Q: The target is a DinB family protein from Gemmatimonas sp., possibly a single domain of it: MSTADHAPERLPTPALGDADGWRAFSATIAARVGTRDPLEILSATVPRLEAALRGRSLAELQCPEAPGRWSVAAVIEHLADAELVFGFRVRQVLTQEAPPLASFDQEAWATVGRYAESEAHQAFALFAALRARHLALYGRLAAADWERVGVHGDRGAESLRTMIRIIAGHDLAHCAQVERILKVPTDA

The starting design is a 67-residue minibinder: SEDAFDDEEDIIYALKYLMNGGMSEEDIEELIKALKNASSPEEKAEIVAEFIEKNLDDDEDFIAPIN

A model of the two together, with the target as the first chain:
């Protein structure tokens, strides 16, 4: 048990149709970026995860963080699936005028994908390959491309620039999660 | 702003979320004081990022749903 008197309360998921709530939730994720360049965060994620995975046994990587919570392997599988979804949305935004962007039910995808049985290194290889392709894509975009928007059913209109900040904040959150589960020492 | 989501708009939306999310009143008051003392949008963005990182990284129930 941590040194706190109680576990922190879970941040609530916004209700269906609460566009302001979902936009605020996404802004919280993106706010983790601070003043950093989102593309530098995206480019650092694979090396950061690779370092955390180095030398870990299969049992460590498949052990759930707590009953009913994801293992490291499940988190990595989720990152690969999320990267697939993000890559598709980015391509929609680049090729269509204000396209509708489908919601991503990550718990349903985790169930269908049997994340509890996931092998972390195979999931990591997929994530790394997708990320490399997407970083190359982002590096070729013109300034006007970053202003293009898609319309998320729950969050509303999002520019490509906003989408990349959300992805970067999402990366930071999950890297911290993986490092917490594996008890990676915090440097000064 | 016509510059889409600038850092100040992100901070405002993050505050709205955090105030609705069950963070303690003491934590929120501390954040508000720090933001009032900040002199630039960049400083405010760093204050919010640090607050979120400090208060969310220990929360095993926060899985950063992307929807």
């Amino acid at each position: 048990m941590s040194t706190a008197d109680h576990a922190p309360e879970r941040l609530p998921t916004p209700a269906l149709g609460d566009a302001d709530g979902w936009r605020a939730f996404s802004a919280t994720i993106a706010a983790r970026v601070g003043t950093r360049d989102p593309l530098e965060i995206l480019s650092a994620t694979v090396p950061r995860l690779e370092a955390a995975l180095r030398g870990r046994s299969l049992a460590e990587l498949q052990c759930p963080e707590a009953p009913g919570r994801w293992s490291v392997a499940a988190v990595i599988e989720h990152l690969a699936d999320a990267e697939l979804v993000f890559g598709f949305r980015v391509r929609q935004v680049l090729t269509q005028e204000a396209p509708p962007l489908a919601s991503f039910d990550q718990e349903a995808w985790a169930t269908v994908g049997r994340y509890a049985e996931s092998e972390a290194h195979q999931a990591f290889a997929l994530f790394a390959a997708l990320r490399a392709r997407h970083l190359a894509l982002y590096g070729r975009l013109a300034a006007a491309d970053w202003e293009r928007v898609g319309v998320h059913g729950d969050r509303g209109a999002e520019s490509l620039r906003t989408m990349i900040r959300i992805i970067a904040g999402h990366d930071l959150a999950h890297c911290a999660q993986v490092e917490r589960i594996l008890k990676v020492p915090t440097d000064a | 702003s016509e510059d889409a989501f600038d850092d100040e708009e992100d901070i405002i939306y993050a505050l709205k979320y955090l105030m609705n999310g069950g963070m303690s009143e003491e934590d929120i008051e501390e954040l508000i004081k720090a933001l009032k003392n900040a002199s630039s949008p960049e400083e405010k963005a760093e204050i919010v990022a640090e607050f979120i990182e400090k208060n969310l990284d220990d929360d095993e129930d926060f899985i950063a749903p992307i929807n």

How does it sit?

A: All structures and effects here are computed, with no experimental confirmation. The binder's first and third helices lie against the target helix carrying A24, F25, T28 and R32. Its C-terminal tail reaches further, setting I66 among target F86, F104 and H170. This design is our initial reference.

Q: The first round tries Y17->V in helix 1. What happens?

A: Predicted binding is reduced. The binder's tyrosine rests against target L11, A24, F25 and T28. Valine is probably too short to span that patch, and the variant cannot be placed reliably.

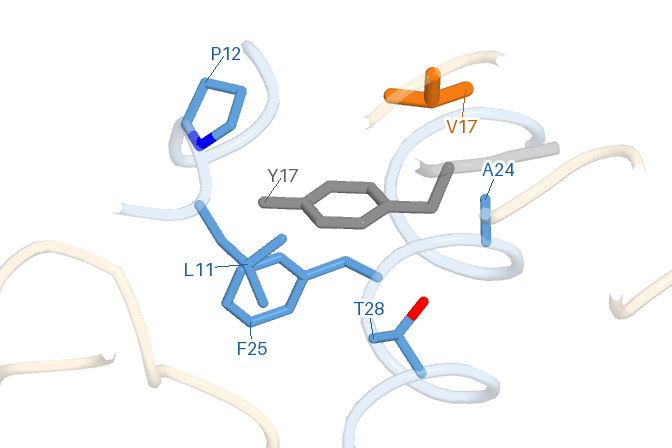
Y17->V near target L11, A24, F25 and T28, with the old side chain gray, the new one orange and target residues blue. Dashes in these pictures mark polar contacts in a single prediction; the discussion ignores those that don't recur across predictions.

Q: What about N20->S in helix 1 with I52->F in helix 3?

A: The pair is strongly disfavored by the calculation. Binder N20 only grazes target P12, whereas I52 nestles against target T28, A31 and R32. A bulky ring may crowd that spot, but the variant's pose is uncertain and neither replacement is isolated.

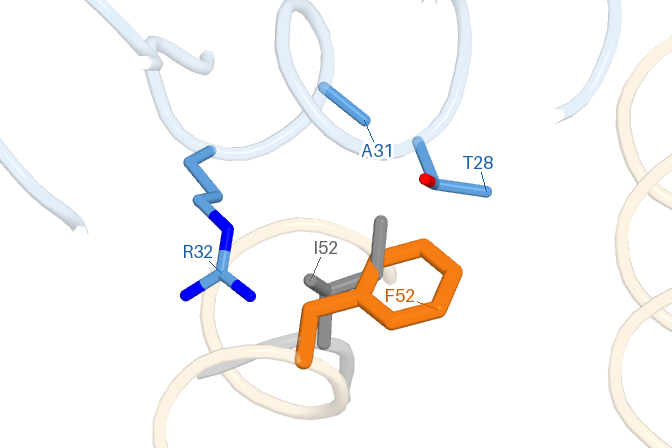
I52->F beside target T28, A31 and R32.

Q: And I52->D alone?

A: It is predicted to bind far more weakly, with no dependable pose. Although target R32 is positive, isoleucine's role there appears to be nonpolar packing. Aspartate would give that up and put a charge where it is poorly hydrated.

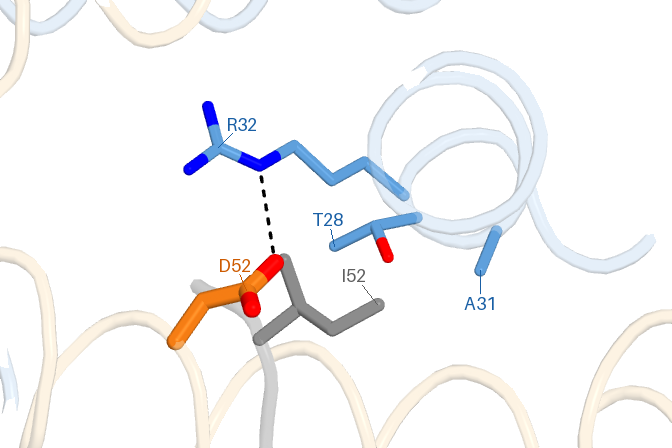
I52->D beside target T28, A31 and R32.

Q: How does G22->K in a loop fare with E42->S in helix 3?

A: Predicted binding is reduced. In the reference, binder G22 brushes target E9, and binder E42 leans on target T35. Lysine could restrict the loop, or serine could fall short of the threonine; without a trustworthy pose, the cause stays open.

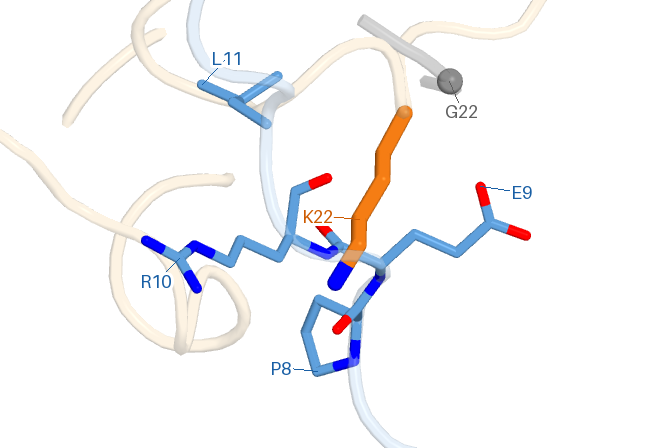
G22->K near target E9, R10 and L11, with the variant overlaid on the earlier pose.

Q: Next come Y13->I in helix 1 and L56->D in helix 3.

A: This variant is predicted to bind worse. Binder Y13 covers target R23 and A24, while L56 meets target L11. Losing the ring or putting a charge against leucine could each hurt, and no clear pose emerges to separate them.

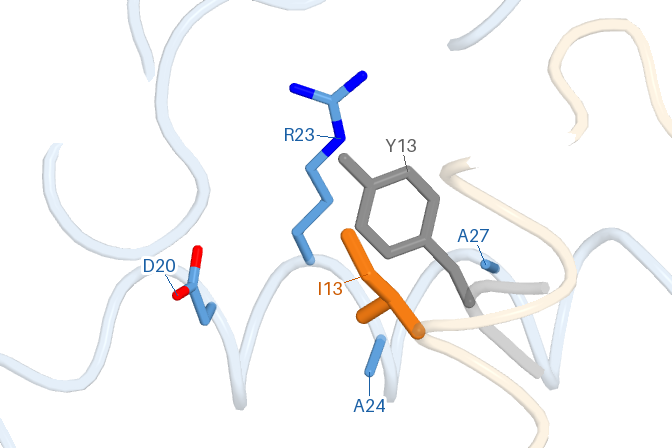
Y13->I near target D20, R23, A24 and A27, with the variant overlaid on the earlier pose.

Q: What does A4->Q near the N-terminus do with A45->Q in helix 3?

A: Predicted binding is essentially unchanged. Binder Q4 just reaches target S26, and Q45 sits more firmly on target G34 and T35 than alanine does. The pose shifts, however: binder L18 gains target T28 while Y17 loses it, and binder F5 and Y13 leave target R23. Gains and losses may cancel, and the reference stays.

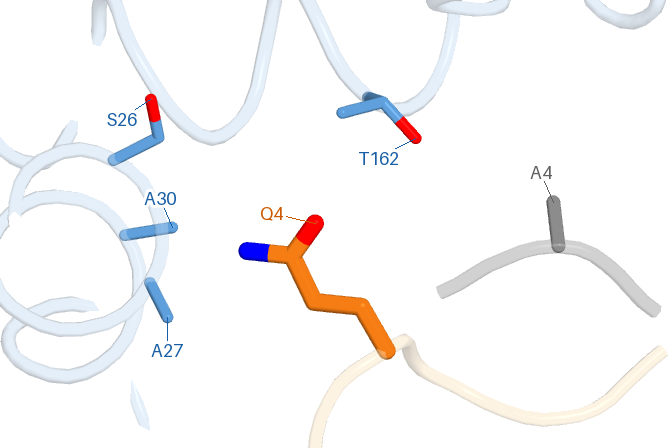
A4->Q near target S26, A27, A30 and T162, with the old binder overlaid on the new pose.

Q: And F5->E, in that same N-terminal loop?

A: The calculation shows little difference. The binder's phenylalanine lies against target R23 and T162, whereas glutamate makes no lasting contact. That packing seems dispensable at this stage, but the replacement is not kept.

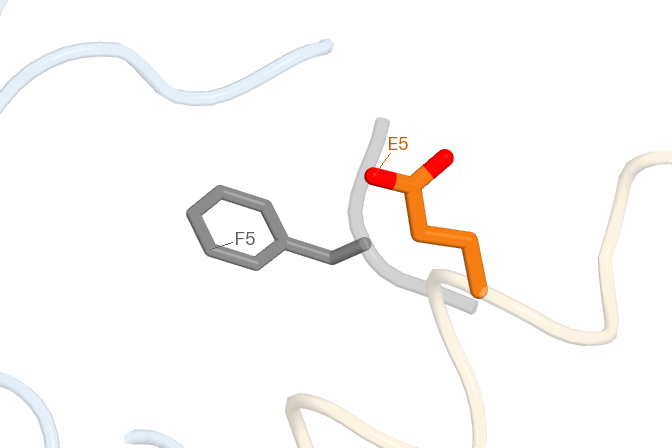
F5->E, with the old binder overlaid on the new pose and no target residue near enough to draw.

Q: What about the helix 3 neighbors A45->S and E46->F?

A: Together they are disfavored by the calculation. Binder A45 skims target G34 and T35, and E46 hydrogen-bonds to that threonine. Phenylalanine's side chain cannot make such a bond, a plausible cause, though the pose is unresolved and serine may contribute.

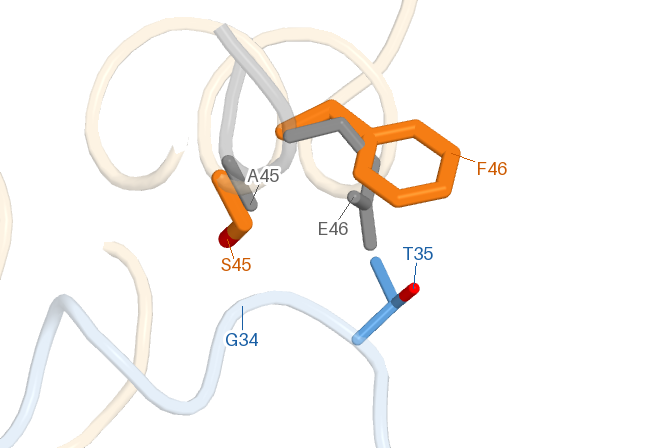
A45->S and E46->F beside target G34 and T35.

Q: How does I63->R in the tail turn out?

A: Predicted binding is improved, and this becomes the reference. Isoleucine makes only glancing contact with target Q106, E107 and H174. Arginine forms a salt bridge with E107, which apparently outweighs the nearby positive charge of target R69. Elsewhere, binder G22 gains backbone hydrogen bonds with target E9 and R10.

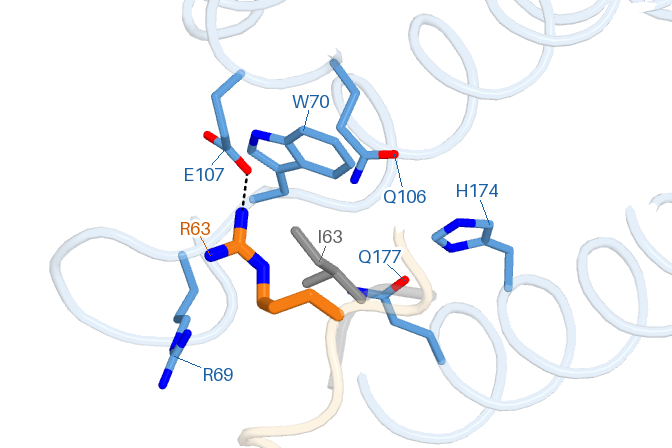
I63->R among target R69, Q106, E107 and H174.

Q: With R63 in place, what does A49->I in helix 3 do?

A: The design is predicted to bind much more weakly. The binder's alanine tucks against target R32, and a larger, branched side chain probably holds the helices apart. That is an inference, since the variant has no convincing pose.

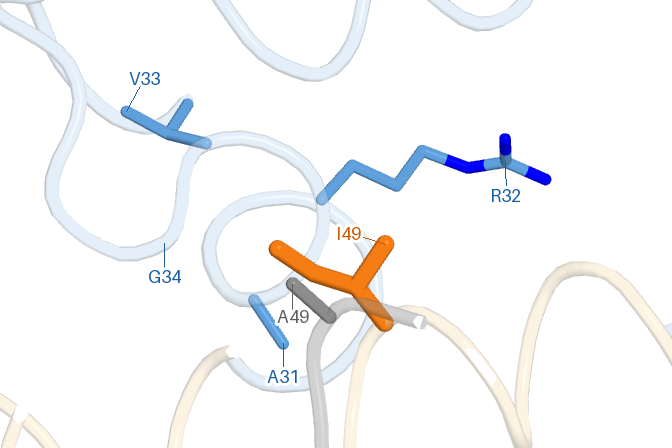
A49->I beside target A31, R32, V33 and G34.

Q: And the loop replacements G21->A and E60->K?

A: They leave predicted binding about the same, so neither is kept. Binder A21 reaches target L11, and K60 lies against target E65, removing a pairing of like charges. However, binder G22 loses its backbone bonds to target E9 and R10, which may offset those gains.

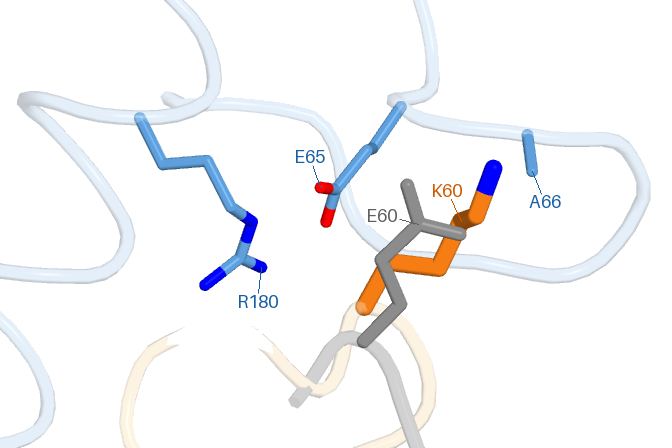
E60->K near target E65, A66 and R180.

Q: What follows from A64->D in the tail?

A: It is predicted to bind worse. The binder's alanine rests on target H174; aspartate instead meets target H78 and hydrogen-bonds to H170. The pose shifts, and binder Y13 loses target R23 and A24 while other helix 1 contacts form. The new bond may not repay that rearrangement.

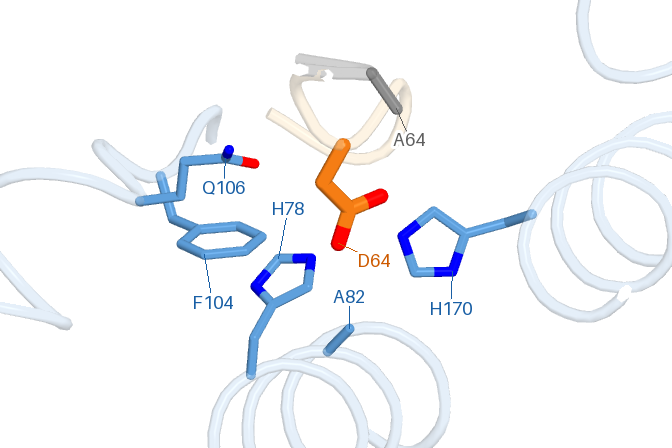
A64->D near target H78, Q106 and H170, with the old binder overlaid on the new pose.

Q: What about D10->E in helix 1 with E46->D in helix 3?

A: The calculation favors the pair, and both enter the reference. The longer binder E10 keeps the salt bridge to target R165 and adds packing on target A27, A30 and A31. Binder D46 preserves the hydrogen bonds to target T35. The added packing is the likelier explanation, although neither replacement is tried alone.

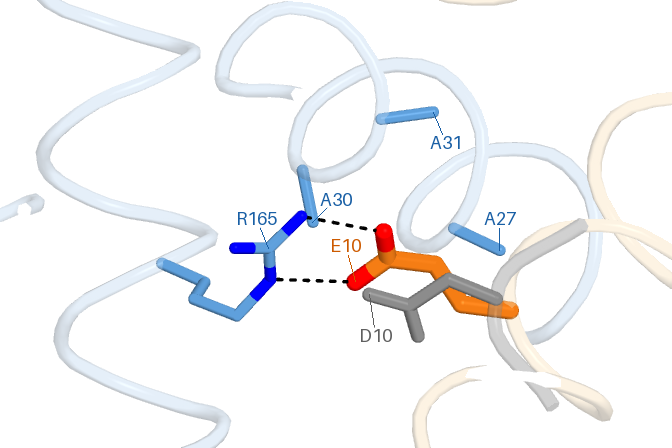
D10->E beside target A27, A30, A31 and R165.

Q: How do I52->V in helix 3 and I66->P in the tail fare?

A: Predicted binding is sharply reduced, and the pose becomes unreliable. Valine offers less surface to target T28, A31 and R32. Binder I66 sits among target F86, F104 and H170, with a backbone hydrogen bond to target R155; proline would alter both its shape and its backbone. Either replacement could be responsible.

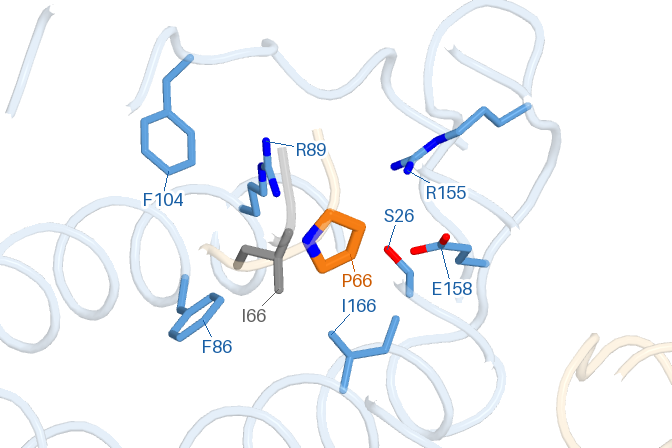
I66->P near target F86, R89, F104 and R155.

Q: And Y13->F with K16->D, both in helix 1?

A: This design is predicted to bind more tightly and becomes the reference. Locally, the contacts do not explain why: binder F13 keeps target R23 but loses A24, and D16 gives up lysine's salt bridge to target D20. Further away, binder D3 gains a hydrogen bond to target S159, and F5 settles against target S26 and I166. That reseating may help, but neither replacement can be credited separately.

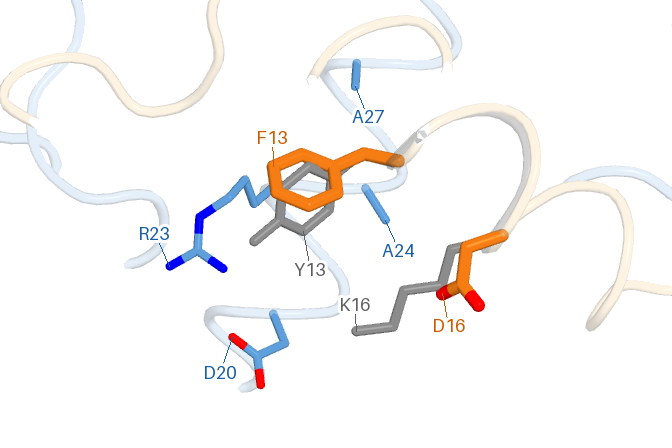
Y13->F and K16->D near target D20, R23, A24 and A27.

Q: What happens with F13->Y in helix 1 and R63->E in the tail?

A: They are heavily disfavored by the calculation, which finds no secure pose. Binder F13 rests on target R23, and earlier references accommodate tyrosine there. Suspicion therefore falls on binder position 63, where glutamate would replace the salt bridge to target E107 with repulsion, though this round does not isolate it.

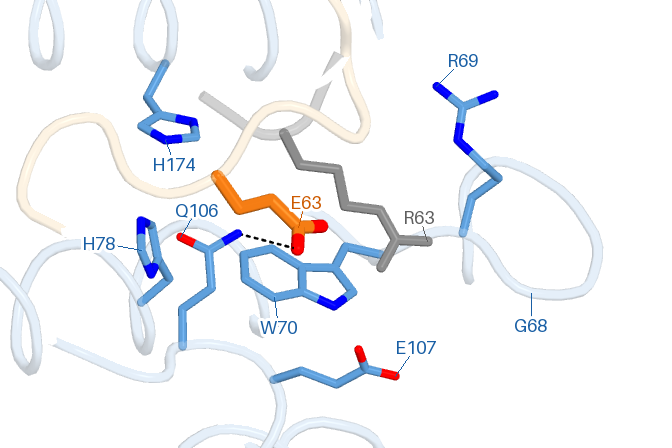
R63->E among target G68, R69, Q106, E107 and H174.

Q: Which design comes out best overall?

A: The one carrying D10->E, Y13->F, K16->D, E46->D and I63->R. It is predicted to bind far better than the start, with a confidently modelled interface: SEDAFDDEEEIIFALDYLMNGGMSEEDIEELIKALKNASSPEEKADIVAEFIEKNLDDDEDFRAPIN

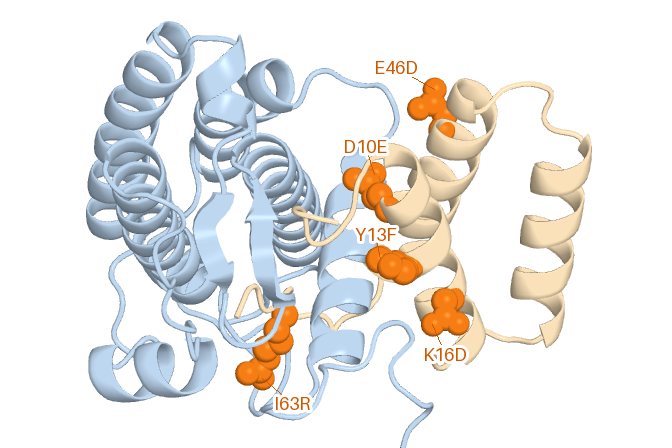
The final complex, with the target pale blue, the binder pale orange and side chains that differ from the start as orange spheres.

Q: So what does this target want from a binder?

A: The predictions favor a close nonpolar fit along the target's A24 to R32 stretch: tyrosine at binder position 17, small alanine at 49 and isoleucine at 52. Around that core, they favor arginine at binder position 63 facing target E107. With less certainty, since the replacements come in pairs, they favor glutamate at binder position 10 by target R165, an aromatic ring at 13 against target R23, and an acidic hydrogen-bonding side chain at 46 for target T35. In the final model, binder F62, P65 and I66 supply the tail's nonpolar contacts, and N67 hydrogen-bonds to the target.

Avoid valine at binder position 17, extra bulk at 49, and aspartate at 52 or 64. Proline at 66 and glutamate at 63 are also suspect. New contacts alone are not enough, since in these predictions they can come at the expense of others.